Scientist: The starting design is a nanobody against a prophage protein from Xanthomarina.

Target: MKNLICSLKGHDFKITRRVTDYVNEYQCVQCKKQMSTNENGALTPLTQKQKEINSVLNYIHRKKKRKAAQLTTNY

Starting design: QVQLQESGGGLVQAGGSLRLSCTASGRIDSNYYIGWFRQAPGKEREFVATVRWGDGSTDYADSVKGRFTISRDNAKNTVYLQMNSLKPEDTAVYYCAAIGFDSRSGYRYSFYWGQGTQVTVSS

Folding the sequences together gives this model.
């Protein structure tokens, strides 16, 4: 069922998860539709396939940040 | 565009070993990570191991540390997963993945999966 406010004003997406510096997950505050940044920078529905991609990206992103922090502490 | 081809899966008894290979077609940027993920029946796909293409640095899931070793052969565009001391819980489809984080041309990431290779560990 369409949310009436979303039909009139469009969706109001807020970030629900920062996956990488450039990829986020979002949810509309009215209808709860979930979206993600895709590889092109556009918003796409947060499908199960996109959730799997985002989980892998987030895992490697956090590992990269931890490794970079270790290198800077050696200087 | 990268295409990935896995090989080396099969049936092995517990305690045995297998070596998986993942060959990439096309150029692999030095900032890419090539890795292995696995999916057991009824479970979500989980991380196993990665290697950074440019410097060879590796990372492993806790469940496989000490038993699995990932390596690369740049000349053959190939990544290997040596799996030792295999257990029945290692039974899964193993997928190769190539992951890039450079968004120099508007891309936020690049992500490619292989088709998977079955590993079955019998007791």
């Amino acid at each position: 069922m369409k949310n009436l406010i979303c039909s009139l004003k469009g969706h109001d997406f807020k970030i629900t998860r920062r996956v990488t510096d450039y990829v986020n997950e979002y949810q509309c505050v009215q209808c709860k539709k979930q979206m993600s940044t895709n590889e092109n920078g556009a918003l796409t529905p947060l499908t199960q396939k996109q959730k799997e991609i985002n989980s892998v990206l987030n895992y490697i992103h956090r590992k990269k940040k931890r490794k970079a922090a270790q290198l800077t502490t050696n200087y | 565009q990268v295409q990935l081809q896995e090989s080396g899966g099969g049936l092995v008894q517990a305690g045995g070993s297998l070596r998986l290979s993942c060959t990439a077609s096309g150029r692999i940027d030095s900032n890419y990570y090539i890795g292995w993920f696995r999916q057991a029946p009824g479970k979500e796909r989980e991380f196993v191991a990665t290697v950074r293409w440019g410097d060879g640095s590796t990372d492993y899931a806790d469940s496989v540390k000490g038993r699995f070793t990932i390596s690369r052969d740049n000349a053959k565009n190939t990544v290997y997963l040596q799996m030792n001391s295999l257990k029945p819980e290692d039974t899964a489809v193993y997928y190769c993945a190539a992951i890039g984080f450079d968004s120099r041309s508007g891309y936020r990431y690049s992500f490619y999966w292989g088709q998977g290779t079955q590993v079955t560990v019998s007791s």

How does it sit?

Colleague: Mostly along a target helix. Numbering each chain sequentially, rather than by an antibody scheme, binder F37, I99, F101 and F111 cover a hydrophobic strip formed by target I53, V56, L57 and I60. Binder Y33, F47 and D59 meet the region around target Y59, K63 and K64, while CDR3 also reaches the target's E39 loop. All structures and outcomes here are computed, so each verdict reflects a predicted interface rather than an experiment.

Scientist: In CDR3, F101 rests against target T20, L57 and I60. What does F101I do?

Colleague: The modelled interface improves, and this mutant becomes the parent, the design that changes are made on and compared with. I101 keeps target L57 and I60 and trades T20 for H61 and K64. Binder D102 gains a salt bridge to target K64 and binder S103 meets target Y22, while binder Y107 leaves target E39 and N40. The smaller, branched side chain may fit the helix more closely.

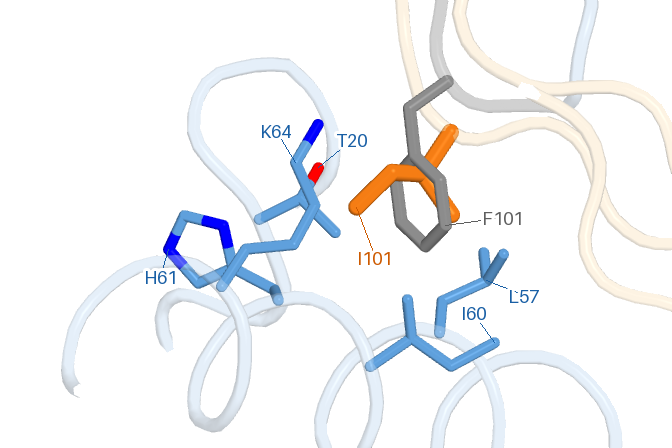
F101I beside target T20, L57, I60, H61 and K64, with the old side chain gray, the new one orange and target residues blue. Here and below, any dashes link polar atoms that lie close in one sampled model; the text counts only contacts that most of the models share.

Scientist: R108, also in CDR3, touches target Y22, E39 and G41, and its backbone hydrogen-bonds to that of E39. How about R108K?

Colleague: It ranks worse, so the parent stays. The mutant has no reliable predicted placement. Lysine keeps the charge and could make the same backbone bond, so the cause is unclear.

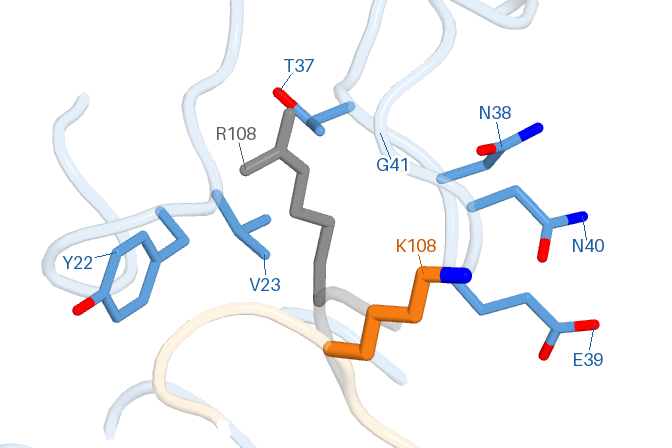
R108K near target Y22, E39 and G41.

Scientist: D59 in CDR2 hydrogen-bonds to target Y59 and forms a salt bridge with K63. What happens with D59T?

Colleague: Predicted affinity is far lower, and the binder's position becomes uncertain. Neutral threonine cannot form that salt bridge, which probably contributes.

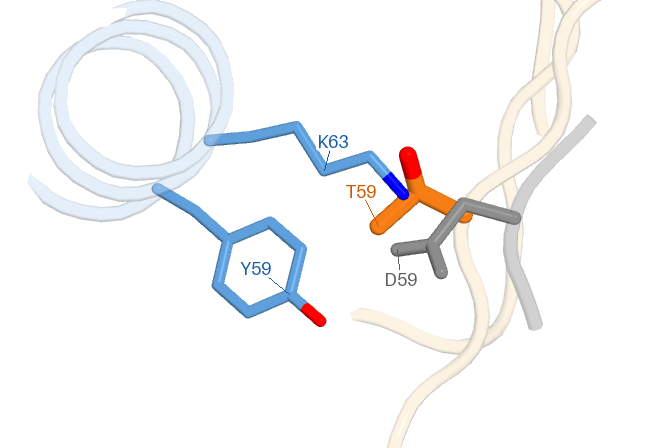
D59T with target Y59 and K63.

Scientist: Suppose D59Y comes with S103Y and Y109S in CDR3. S103 touches target Y22, while Y109 nestles among target V23, N38, E39, I53 and L57 and hydrogen-bonds to Q50.

Colleague: That is a much poorer predicted binder, with no dependable arrangement on the target. Losing either the acid or the large ring could be costly, but this mutant cannot separate the changes.

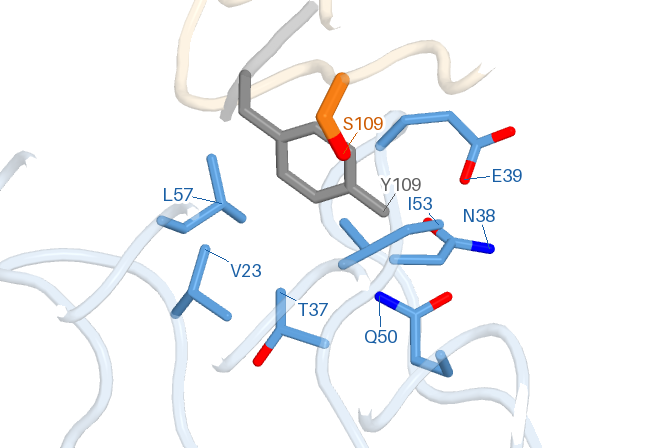
Y109S among target V23, N38, E39, Q50, I53 and L57.

Scientist: And S103V alone, at that contact with target Y22?

Colleague: The modelled interface deteriorates. V103 only grazes target K64, and binder D102 loses its salt bridge to that lysine. A branched, nonpolar residue may shift this stretch of CDR3, and the parent keeps serine.

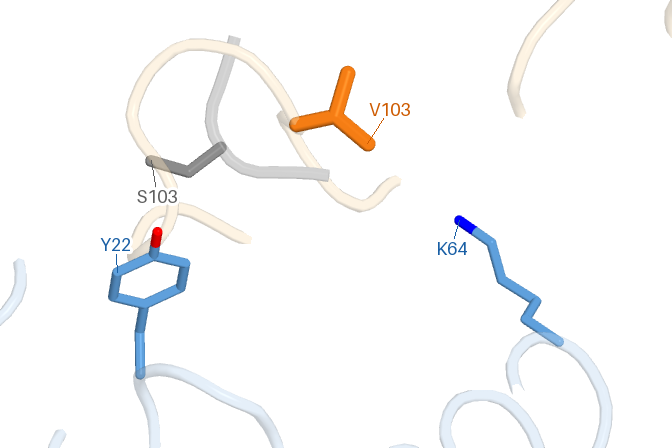
S103V with target Y22 and K64.

Scientist: What about Y109A, replacing the ring that lies between the target's helix and its E39 loop?

Colleague: It ranks far worse, and no new contacts can be trusted. Alanine is presumably too small to span those surfaces, and it has no hydroxyl for target Q50.

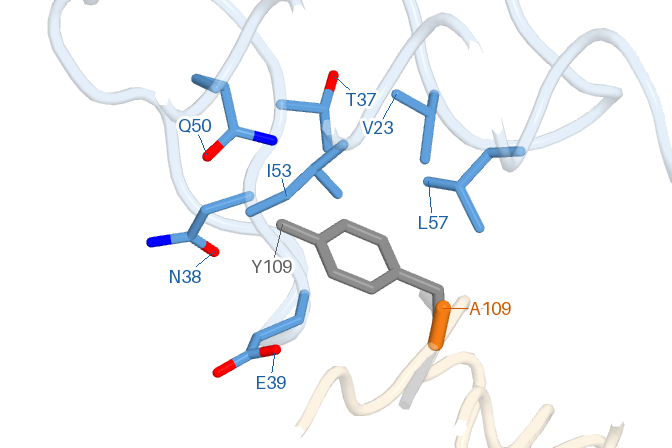
Y109A among target V23, N38, E39, Q50, I53 and L57.

Scientist: F111 in CDR3 lies against target I53 and V56. How does F111W fare?

Colleague: It is expected to be a much weaker binder, and it finds no convincing position. Tryptophan is still aromatic and hydrophobic, so the likely trouble is fitting its larger ring system against the helix.

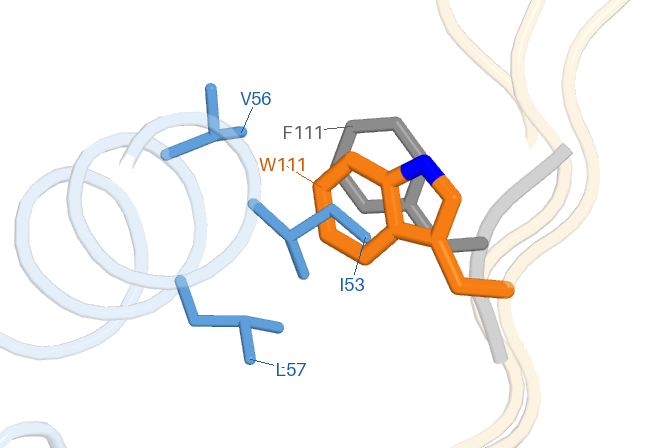
F111W beside target I53, V56 and L57.

Scientist: Y109H puts a different ring where tyrosine meets target V23, I53 and L57 and bonds to Q50. What follows?

Colleague: Predicted affinity is much lower, with no clear binding geometry. Histidine is smaller and more polar, so it probably matches neither tyrosine's reach nor its hydrophobic contact. The parent still carries only F101I.

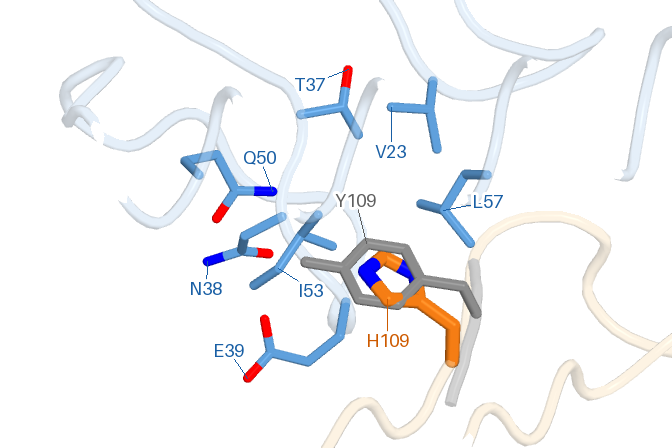
Y109H among target V23, N38, E39, Q50, I53 and L57.

Scientist: Now take Y33D, R52F and R108K together. Y33 in CDR1 touches target I60 and K64, R52 in CDR2 has no consistent partner, and R108 holds the target's E39 loop.

Colleague: This is a better predicted binder, and all three changes enter the parent. D33 keeps target I60 and forms a salt bridge with K64, F52 lies against target Y59, I60 and K63, and K108 retains arginine's contacts. Binder T50 reaches target Y59, and binder D55 and S57 engage target K67 by a salt bridge and a hydrogen bond. Binder I99 loses target I60, and binder D102 its salt bridge.

Adding an acid and replacing arginine with a hydrophobic ring plausibly suits this lysine-rich stretch of helix. No single change can take the credit, though R108K, unfavorable alone, is tolerated in this company.

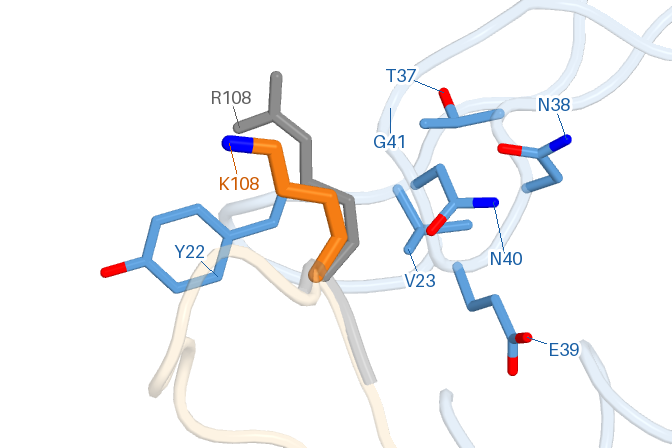
R108K beside target Y22, E39 and G41.

Scientist: What of F52V, Y107G and F111Y? In this parent, F52 covers target Y59, I60 and K63, Y107 touches target E39, and F111 meets target I53 and V56.

Colleague: The modelled interface deteriorates sharply. V52 just brushes target K63, G107 has no lasting contact, and Y111 keeps phenylalanine's partners. Binder D33 gains a salt bridge to target K63 and binder W113 meets target V56, but binder D55 loses its bridge, and binder D59 and S103 lose packing. Shrinking residue 52 may matter, although its effect is not isolated.

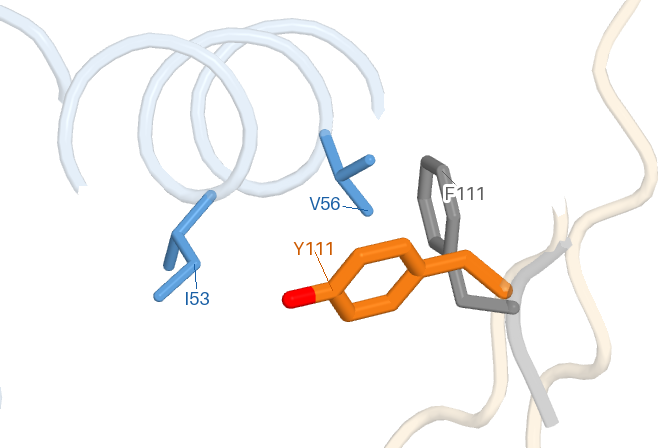
F111Y beside target I53 and V56, with the old binder laid onto the new pose.

Scientist: Y109Q would put an amide where the ring contacts the target's helix and loop and bonds to Q50. How does that rank?

Colleague: Far worse, and the complex is too uncertain to read. Glutamine can hydrogen-bond, but it lacks the broad, rigid face that this site seems to need.

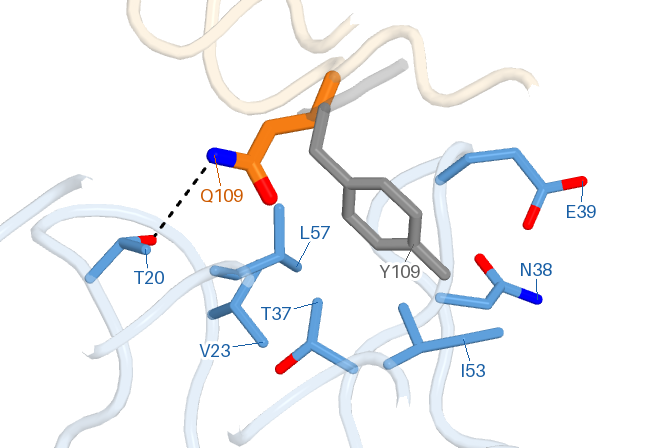
Y109Q among target V23, N38, E39, I53 and L57.

Scientist: Y107 in CDR3 leans on target E39. What does Y107R give?

Colleague: Predicted affinity is higher, and this becomes the parent. R107 hydrogen-bonds to target N40. A flexible, positive side chain may sit more comfortably than tyrosine by this loop, though no salt bridge to target E39 appears.

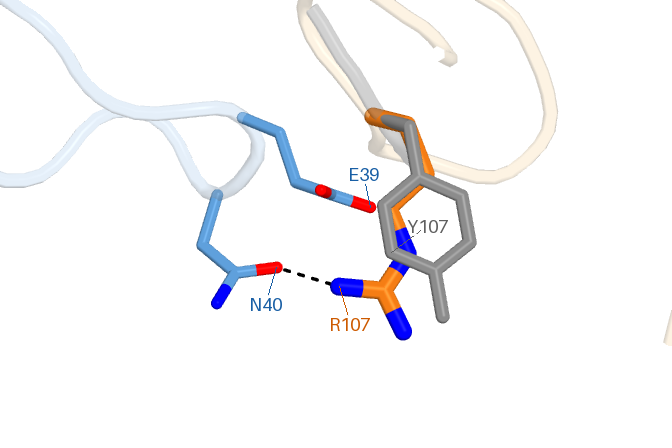
Y107R with target E39 and N40.

Scientist: Consider D33Y, I101V and Y109F. D33 pairs with target K64, I101 touches target L57, I60, H61 and K64, and Y109 offers its hydroxyl to target Q50.

Colleague: The mutant is expected to be a far weaker binder and cannot be placed with confidence. It removes a charge, some hydrophobic bulk and a hydroxyl at once. Any could matter, so this does not show that the hydroxyl itself is essential.

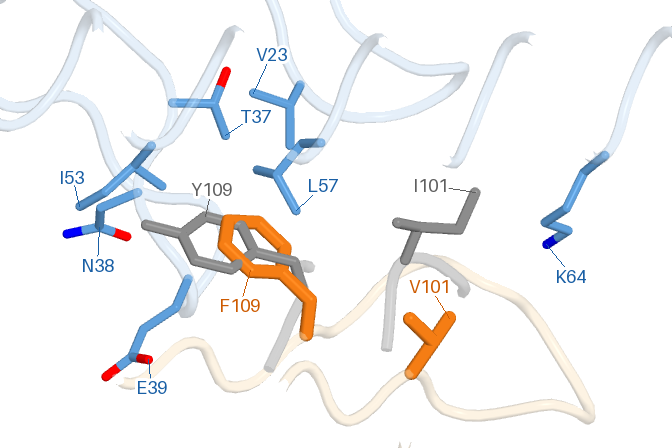
Y109F and I101V with target V23, N38, E39, I53, L57 and K64.

Scientist: S57 in CDR2 hydrogen-bonds to target K67. What about S57W?

Colleague: It ranks much worse, with no trustworthy placement. Tryptophan removes the hydroxyl and may crowd the spot where CDR2 approaches the lysine.

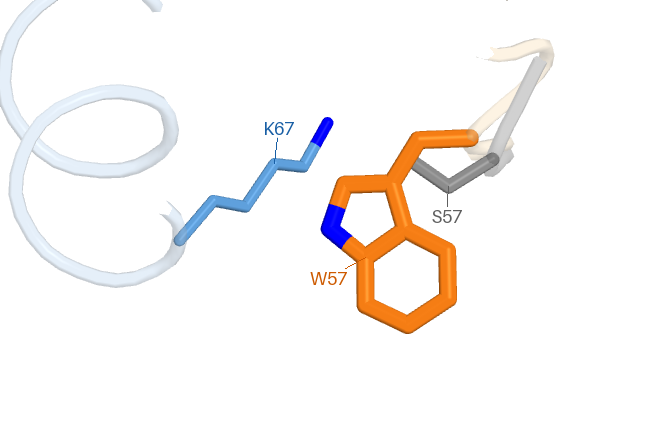
S57W near target K67, with the mutant laid onto the earlier design's pose.

Scientist: And Y109S by itself, where tyrosine lies among target V23, N38, E39, I53 and L57?

Colleague: It is a far poorer predicted binder, and its contacts remain unresolved. Serine has a hydroxyl, but is probably too short to reach target Q50 or fill the ring's space.

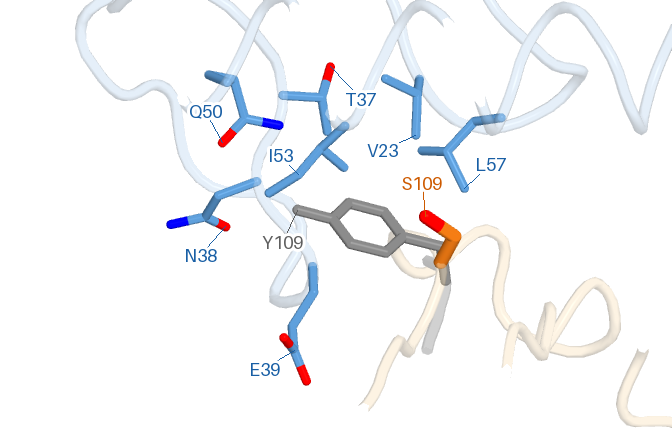
Y109S near target V23, E39, Q50, I53 and L57, with the mutant laid onto the earlier design's pose.

Scientist: How do D102P, R107M and K108R do together? In CDR3, D102 skims target Y22, R107 bonds to target N40, and K108 contacts target Y22, E39 and G41.

Colleague: Predicted affinity is far lower. P102 has no stable partner, M107 rests on target E39, and R108 keeps lysine's contacts. Binder W113 gains target V56, but binder F52 and D59 lose packing against target Y59, and binder I101 leaves target H61. Proline might constrain CDR3 and shift the binder, though the other changes could contribute.

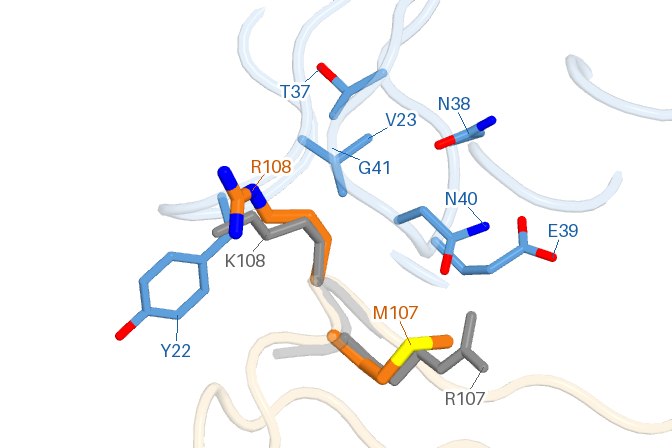
K108R and R107M beside target Y22, E39, N40 and G41.

Scientist: What if R107V replaces the arginine that bonds to target N40?

Colleague: It ranks about the same, so the parent stays. V107 makes only glancing contact with target E39 and N40, suggesting that the hydrogen bond is dispensable.

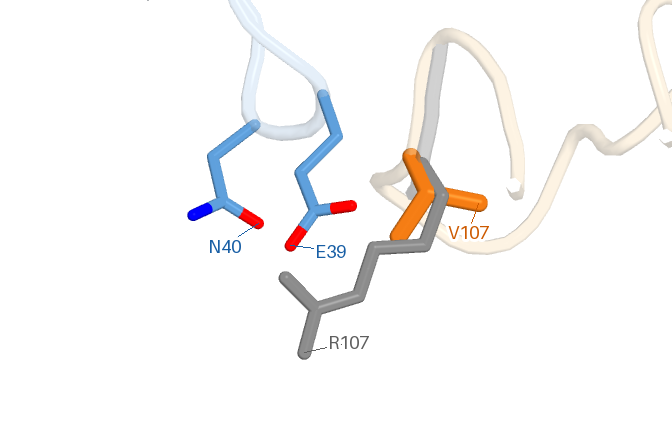
R107V with target E39 and N40.

Scientist: And R107M alone, at that same contact with target N40?

Colleague: Predicted affinity is essentially unchanged, and arginine is kept. M107 lies against target E39. Since valine and methionine both match arginine, the earlier gain may owe more to removing tyrosine than to adding charge. Nor does R107M by itself explain the drop alongside D102P and K108R.

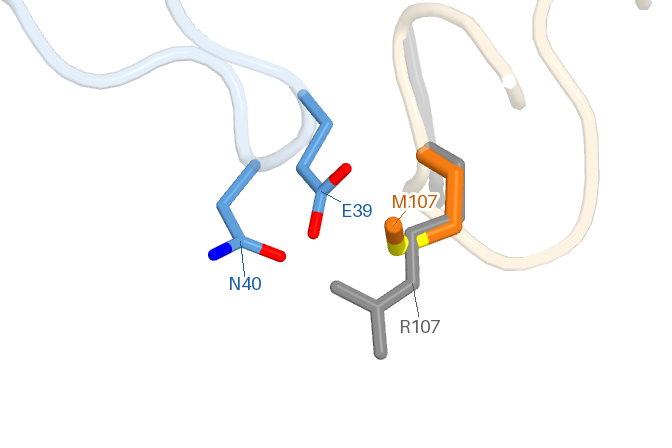
R107M with target E39 and N40.

Scientist: Which design comes out best overall?

Colleague: The one carrying Y33D, R52F, F101I, Y107R and R108K. It ranks far better than the start, and its predicted interface is moderately confident.

Final design: QVQLQESGGGLVQAGGSLRLSCTASGRIDSNYDIGWFRQAPGKEREFVATVFWGDGSTDYADSVKGRFTISRDNAKNTVYLQMNSLKPEDTAVYYCAAIGIDSRSGRKYSFYWGQGTQVTVSS

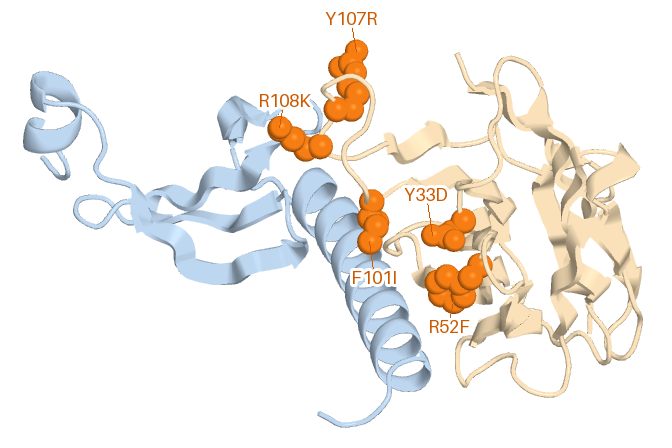
The whole final complex, with the target pale blue, the binder pale orange and side chains that differ from the start as orange spheres.

Scientist: What does this target want from a binder?

Colleague: The predictions favor well-fitted hydrophobic side chains along its helix: isoleucine at binder position 101 and phenylalanine at 111, supported by binder F37, F47 and I99. Above all they favor binder Y109, which spans the helix and loop and bonds to target Q50.

Around target Y59, K63, K64 and K67, they favor acids at binder 33, 55 and 59, a small polar S57 and an aromatic F52, although D33 and F52 are supported only in combination and D55 only by its contact. At the target's E39 loop, binder 108 supplies a backbone hydrogen bond as either lysine or arginine, while binder 107 accepts arginine, valine or methionine.

On the binder, the predictions argue against smaller or more polar residues at 109, tryptophan at 57 or 111, valine at 103, and giving up the acid at 59.